The binder covers a patch of the Nmd3 N-terminal domain-containing protein where a helix lies beside beta strands, presenting aliphatic side chains bordered by charged ones. All structures and binding outcomes described here come from computation, and none has been measured.

Target sequence: MTGPKHNEYFEGILQLRNPSNKLIDTAIKEIEKKEDANIAKVKKVANGVDIYISSQRFLRTLGNKLQSQFGGQLITSTKLHTKHRLTSRELYRVNVLFRLPNFKKGDVITYRGDKIKIIAMHKNVLAKDVKTGKKLHLNFKDIK

Starting binder, a 79-residue minibinder: GDAEQERVIEDFMAAFKKELLELHASKPPGELVSFEEMDAIHDKLFAKIKSRLDGAFQRKARALALQFYIKLLPATPSN

The predicted pose of the binder on its target:
């Protein structure tokens, strides 16, 4: 493997934030299972890990899968990386940020002055008001 | 079978961890084992056992190596 280094090629970054070791291990396992995806490098940052991935299509799919499995905030963005000098063609990179919350299933937290119990987490949070038993469907952005 | 391939991976990971930790310990303060350096250790050791693993186990060995490497890295500022 000494030709052009395909190992350095990437089309996007999976940005894991507030991750558990299980989240990190799962992400790496999922990428390595995919025969046509490659990890170009990894970088540990404050409260997270950046994983540089060769396939932006797979990166988008992986972001959704991690959200479904773990529950958390998922943010996708596209950033101009460079222009091809000879063709003026724009080269883009995709960033998929996935942030674990500071709470987990079974926790009781305060939401707008009320105690709520976290029942389930995927794309959104299912919770139950401790006093009334009423079920709530919350976005991760609405909970600290 | 699968039990034999799991044992092959265990031996590979023991050797990989040993070499990676030795390289890490040899670095001056503030200097990190680079991804390329980790990859070189992985490829050297993996070449010795690749033919004893099917594709799924080969990918598992790679994943385990990367999982360990990430835990070794200190945090860096985000840009």
């Amino acid at each position: 493997m000494t030709g052009p280094k395909h190992n350095e090629y990437f089309e996007g970054i999976l940005q894991l934030r507030n991750p558990s070791n299980k989240l990190i291990d799962t992400a790496i396992k999922e990428i390595e299972k995919k025969e046509d995806a490659n990890i170009a490098k990894v970088k540990k940052v404050a409260n997270g890990v950046d994983i540089y991935i060769s396939s932006q299509r797979f990166l988008r799919t992986l972001g959704n899968k991690l959200q479904s499995q773990f529950g958390g905030q998922l943010i996708t963005s596209t950033k101009l990386h460079t222009k091809h000098r000879l063709t003026s063609r724009e080269l883009y990179r995709v960033n998929v940020l996935f942030r674990l919350p500071n709470f987990k299933k079974g926790d009781v937290i305060t939401y707008r002055g009320d105690k709520i119990k976290i029942i389930a987490m995927h794309k959104n949070v299912l919770a139950k008001d401790v006093k009334t038993g009423k079920k709530l469907h919350l976005n991760f952005k609405d909970i600290k | 079978g699968d039990a034999e391939q799991e044992r092959v991976i265990e031996d590979f990971m023991a050797a990989f961890k040993k070499e990676l930790l030795e390289l890490h310990a040899s670095k001056p303060p503030g200097e990190l084992v680079s991804f390329e350096e980790m990859d070189a250790i992985h490829d050297k050791l993996f070449a010795k056992i690749k033919s004893r693993l099917d594709g799924a186990f080969q990918r598992k060995a790679r994943a385990l190596a990367l999982q360990f490497y990430i835990k070794l890295l200190p945090a860096t500022p985000s840009n």

Initially, the binder's third helix lays L66, Y69 and I70 over a hydrophobic patch formed by target I24, I28, I39, V42 and V49. Binder R59 and K71 form salt bridges with target E35 and D25, respectively, and F35, from the second helix, rests on the target strand at A40, K41 and V42. This design is the current lead until a mutant surpasses it. All substitutions are in the binder.

## Mutant 1

R62->D + L66->T gives a large predicted loss of affinity. In the current lead, both residues touch target E32, and L66 also covers target I28 and I39. The mutant cannot be placed reliably, so its contacts are unknown. An acid near E32 and a shorter side chain over the hydrophobic patch are both plausible liabilities.

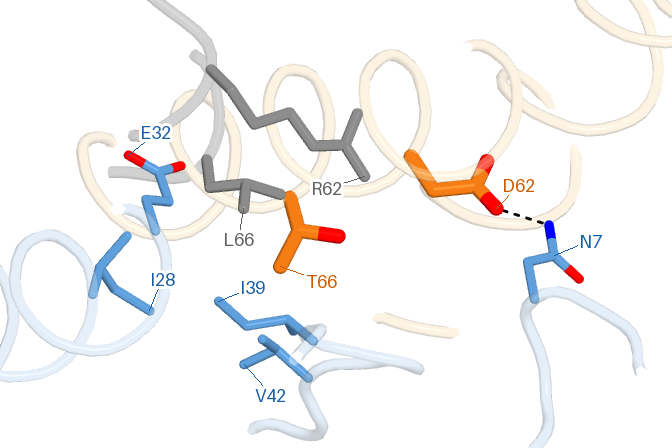
Close-up of R62->D + L66->T with target I28, E32 and I39, showing old side chains in gray, new ones in orange and target residues in blue. Here and below, any dashes link polar atoms that lie close in one sampled model; a bond that most other predictions lack is treated as absent in the text.

## Mutant 2

With F35->L + Y69->M, predicted affinity decreases. Both aromatic rings reached target V42, with F35 also covering A40 and K41, and neither replacement keeps a stable contact. The salt bridge from binder K71 to target D25 also disappears. Hydrophobicity alone seems insufficient here without suitable reach and shape.

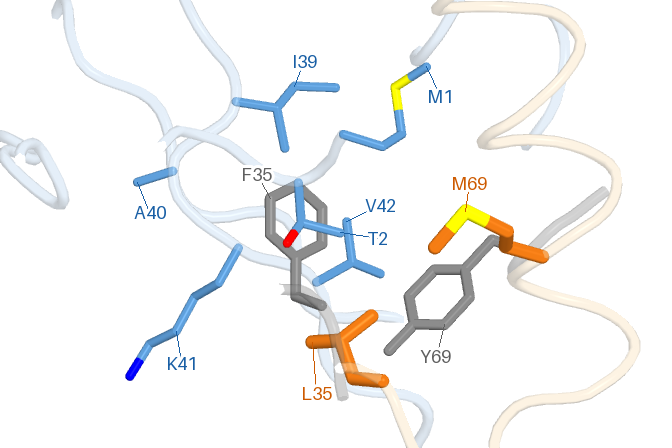
Close-up of F35->L + Y69->M with target A40, K41 and V42.

## Mutant 3

L66->W + Y69->K is inferior by the score. The tryptophan keeps target I28 and I39 and trades E32 for K41 and V42, while the lysine loses the tyrosine's contact with V42. Binder F35 and I70 lose target A40 and V49, respectively, so the bulky indole may be disturbing its neighbors.

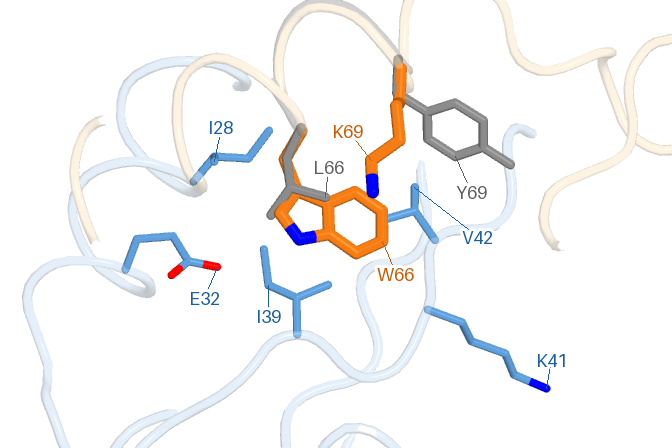
Close-up of L66->W + Y69->K with target I28, I39, K41 and V42.

## Mutant 4

For A63->Y + L66->N, predicted affinity decreases sharply, and no dependable binding mode emerges. Binder A63 lies against target E32, where a tyrosine may not fit. Asparagine would also put a short polar group where leucine covered target I28 and I39.

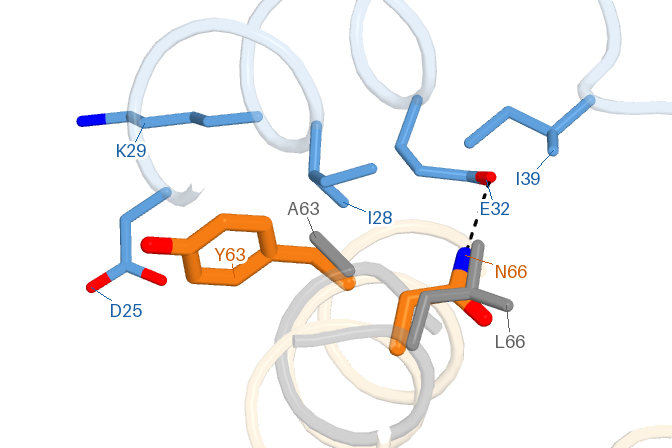
Close-up of A63->Y + L66->N with target I28, E32 and I39.

## Mutant 5

L73->F + P74->L yields a predicted gain. At the end of the binder's third helix, F73 adds target V42 and V49 to the existing K44 contact and forms a backbone hydrogen bond with K44. Whereas proline only grazed K44, L74 reaches target I24 and G48. Both substitutions plausibly extend the nonpolar interface, and both carry forward into the new lead.

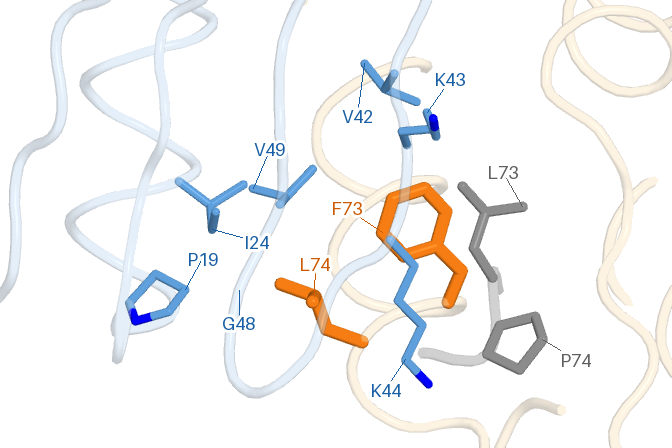
Close-up of L73->F + P74->L with target I24, V42, K44, G48 and V49.

## Mutant 6

Predicted affinity increases with D54->S + F73->L. Binder position 54 lies in a loop and engages the target with neither side chain. The restored L73 keeps the backbone hydrogen bond to target K44 and gives up the ring's other contacts, while binder L74 picks up target V49. The phenylalanine thus appears dispensable, although the contacts do not clearly explain the gain. This mutant becomes the current lead, carrying D54->S + P74->L relative to the start.

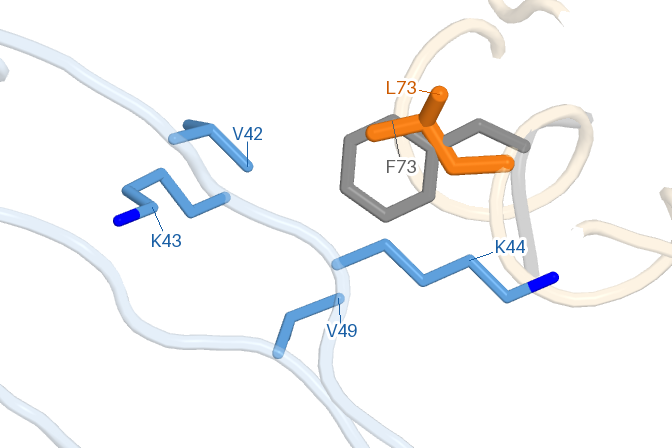
Close-up of F73->L with target V42, K44 and V49.

## Mutant 7

F35->L + R62->E produces a predicted loss. In the current lead, F35 spans target I39 through V42, but leucine retains only K41 and turns to H6. Binder E62 gains a salt bridge with target K5 yet sits near the like charge of target E32. Reduced strand coverage and repulsion could each contribute.

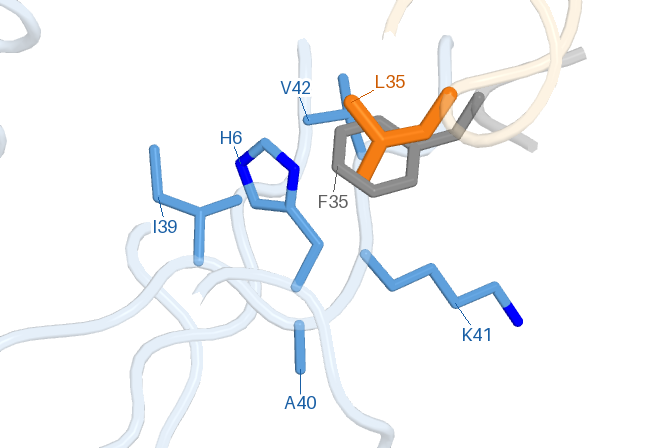
Close-up of F35->L with target H6 and I39 through V42.

## Mutant 8

By the score, L32->K + Y69->D is inferior. Binder L32, in a loop, rests against target K44, a contact that lysine does not maintain, perhaps because both would be positive. Y69 only brushes target V42 in the current lead, and aspartate makes no lasting contact.

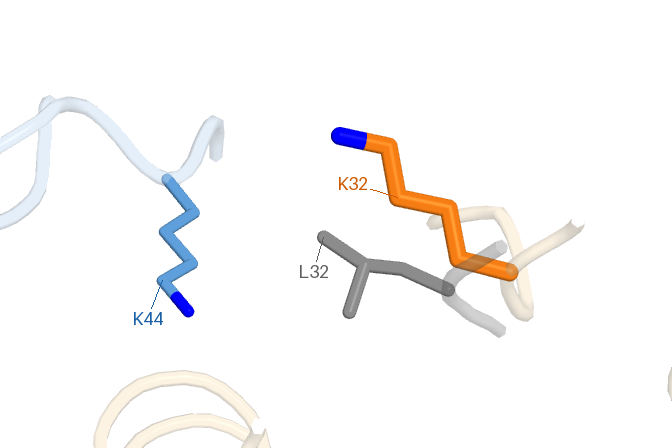
Close-up of L32->K with target K44.

## Mutant 9

A63->Q + L74->W brings a large predicted loss. Q63 leaves target E32 for N38 and I39, hydrogen bonding to the I39 backbone. W74 keeps target P19, I24 and G48 and gains contacts, including a hydrogen bond to N21, but loses V49. The binder shifts, and its F35 loses target I39, A40 and V42. The larger side chains seem to make their new contacts at the expense of the original fit.

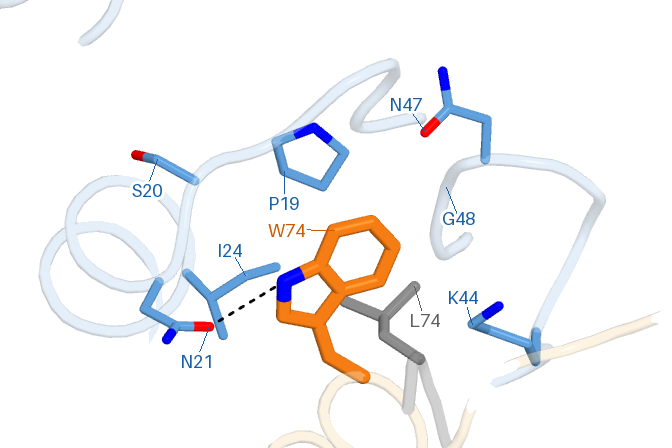
Close-up of L74->W with target P19, N21, I24, K44 and G48.

## Mutant 10

E36->S + A56->E leaves predicted affinity essentially unchanged, so the current lead stays. These positions, in the binder's second and third helices, have no persistent target contact before or after, which is consistent with their tolerance of altered charge.

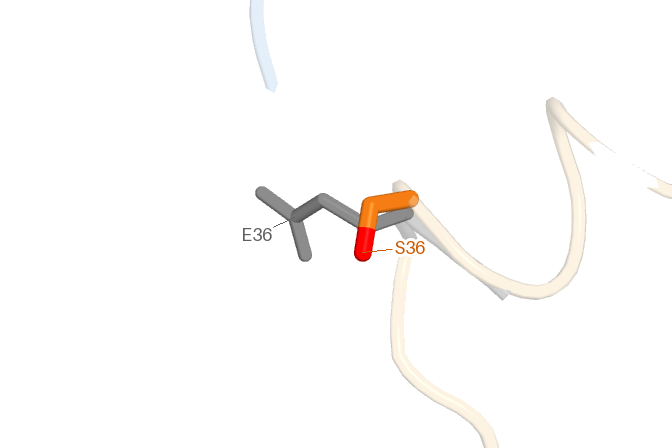
Close-up of E36->S, with no target residue near enough to be drawn.

## Mutant 11

Predicted affinity decreases for F35->Y + Q67->K. Tyrosine keeps target A40 through V42 but loses I39. Lysine still touches target D25 and I28, but lacks the glutamine's hydrogen bond to the D25 backbone and forms no salt bridge in its place. Binder L66 also loses target I28 and E32, suggesting a looser fit between the helices.

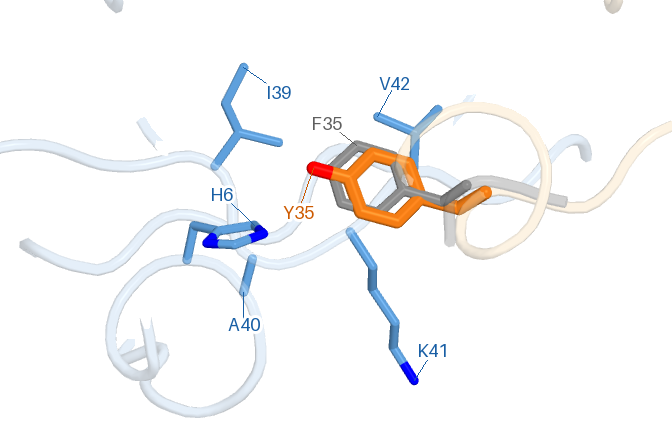
Close-up of F35->Y with target I39 through V42.

## Mutant 12

F35->I + K71->R is far inferior by the score. Arginine preserves the lysine's contact with target N21 and its salt bridge to D25, whereas isoleucine only skims target I39 and V42. Lost strand coverage is the likelier cause, although neither substitution is tested alone.

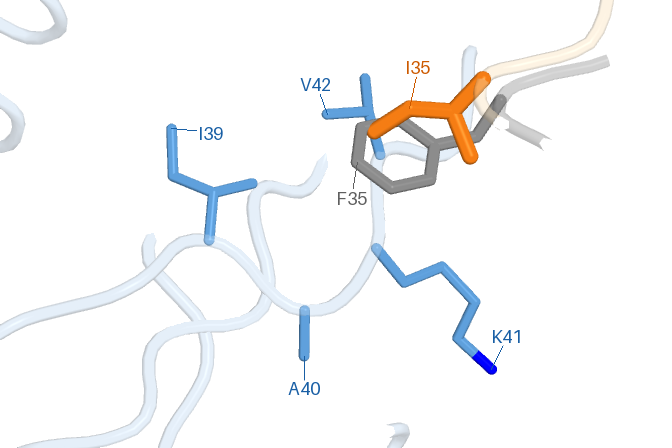
Close-up of F35->I with target I39 through V42.

## Mutant 13

R59->H + I70->T makes no appreciable difference to predicted affinity and is not retained. Histidine exchanges the salt bridge to target E35 for a hydrogen bond to the target E32 backbone. Threonine, beta-branched like isoleucine, keeps target I24, I28, V42 and V49, so similar shape may compensate for its greater polarity.

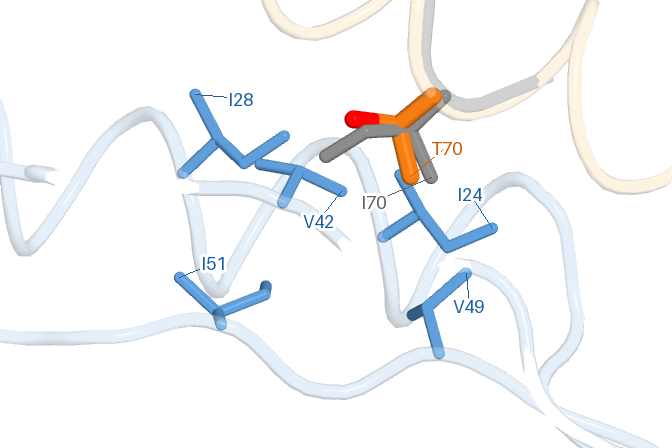
Close-up of I70->T with target I24, I28, V42 and V49.

## Mutant 14

With R62->A + L74->V, predicted affinity holds level, and the current lead remains. Alanine scarcely reaches target E32, suggesting that the arginine contributes little. Valine keeps target P19 and loses I24, G48 and V49. It gains a backbone hydrogen bond to target K44, and binder I70 and K71 reach target I51 and I24, respectively, which may offset the losses.

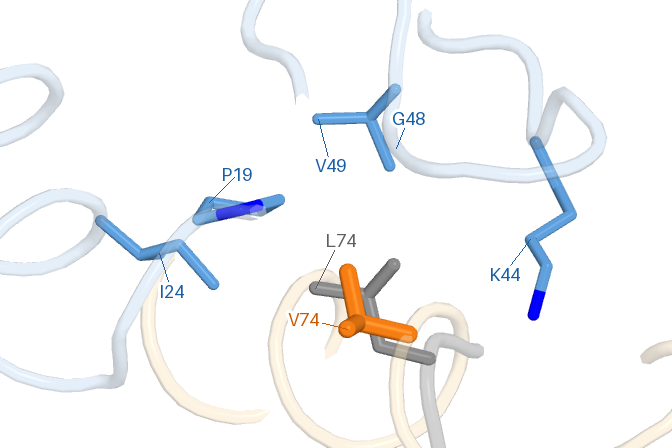
Close-up of L74->V with target P19, I24, K44, G48 and V49.

## Mutant 15

F35->M + L66->R is comparable by the score and does not carry forward. The flexible methionine reproduces the phenylalanine's coverage of target I39 through V42. Arginine loses target I28 but touches I39 and forms a salt bridge with E32, probably because its long chain provides nonpolar surface while delivering charge to the acid.

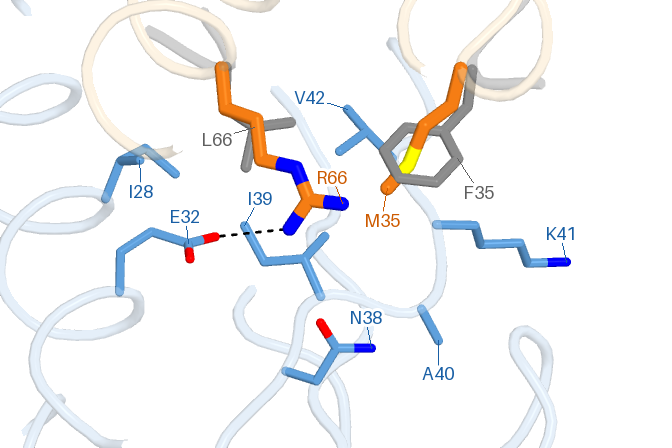
Close-up of F35->M + L66->R with target I28, E32 and I39 through V42.

## Mutant 16

A predicted loss follows A63->V + K71->S. Valine adds target I28 and K29 to the alanine's E32 contact, which may represent crowding. Serine is short and uncharged, so it loses the salt bridge to target D25 and hardly reaches N21.

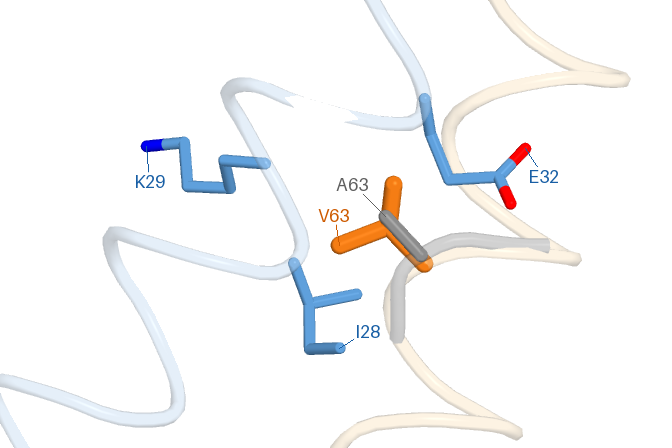
Close-up of A63->V with target I28, K29 and E32.

## Mutant 17

D39->N + R62->N has little effect on predicted affinity and is not adopted. Binder N39, in the second helix, gains a contact with target H6, and N62 touches target E32 as arginine did. Binder L66 and L74 lose target E32 and V49, respectively. A neutral residue again appears adequate at position 62.

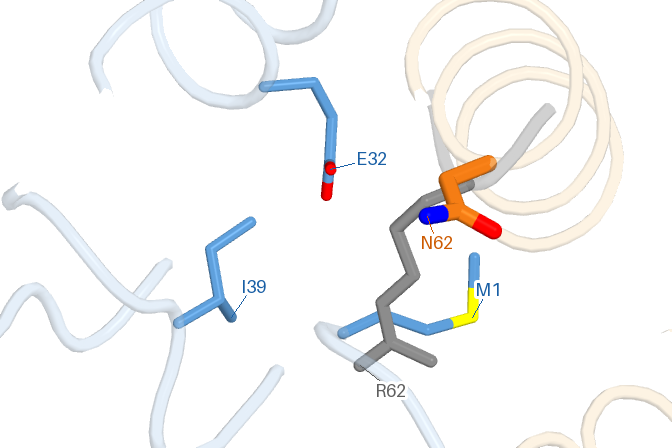
Close-up of R62->N with target M1, E32 and I39.

## What the target favors

The best design is mutant 6, with D54->S + P74->L. Its modelled interface is confident, and its predicted affinity is much greater than that of the start.

Final binder: GDAEQERVIEDFMAAFKKELLELHASKPPGELVSFEEMDAIHDKLFAKIKSRLSGAFQRKARALALQFYIKLLLATPSN

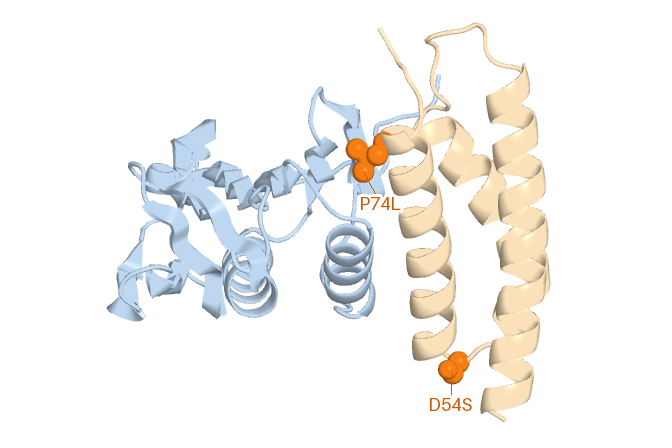
The whole final complex, with the target in pale blue, the binder in pale orange and side chains that differ from the start as orange spheres.

Because substitutions come in pairs, preferences at individual positions are inferences. The predictions favor a binder that covers the hydrophobic surface between the target's helix and strands. Binder position 35 suits phenylalanine or methionine spanning target I39 through V42, whereas every mutant with leucine, isoleucine or tyrosine there scores lower. Position 70 suits a beta-branched residue over target I24, I28, V42 and V49. Position 74 favors a moderate aliphatic side chain, with leucine reaching target P19, I24, G48 and V49. Position 66 accepts leucine or arginine, while short polar residues and tryptophan appear only in predicted losses.

Around this core, the predictions favor keeping binder A63 small, Q67 hydrogen bonded to the target D25 backbone, and K71 paired with the D25 side chain. They also favor retaining Y69, despite its marginal contact, and L32 beside target K44, where binder L73 and T76 make backbone hydrogen bonds. Positions 59 and 62 are more permissive, but an acid at 62, beside target E32, is best avoided, as is added bulk at 63 or 74.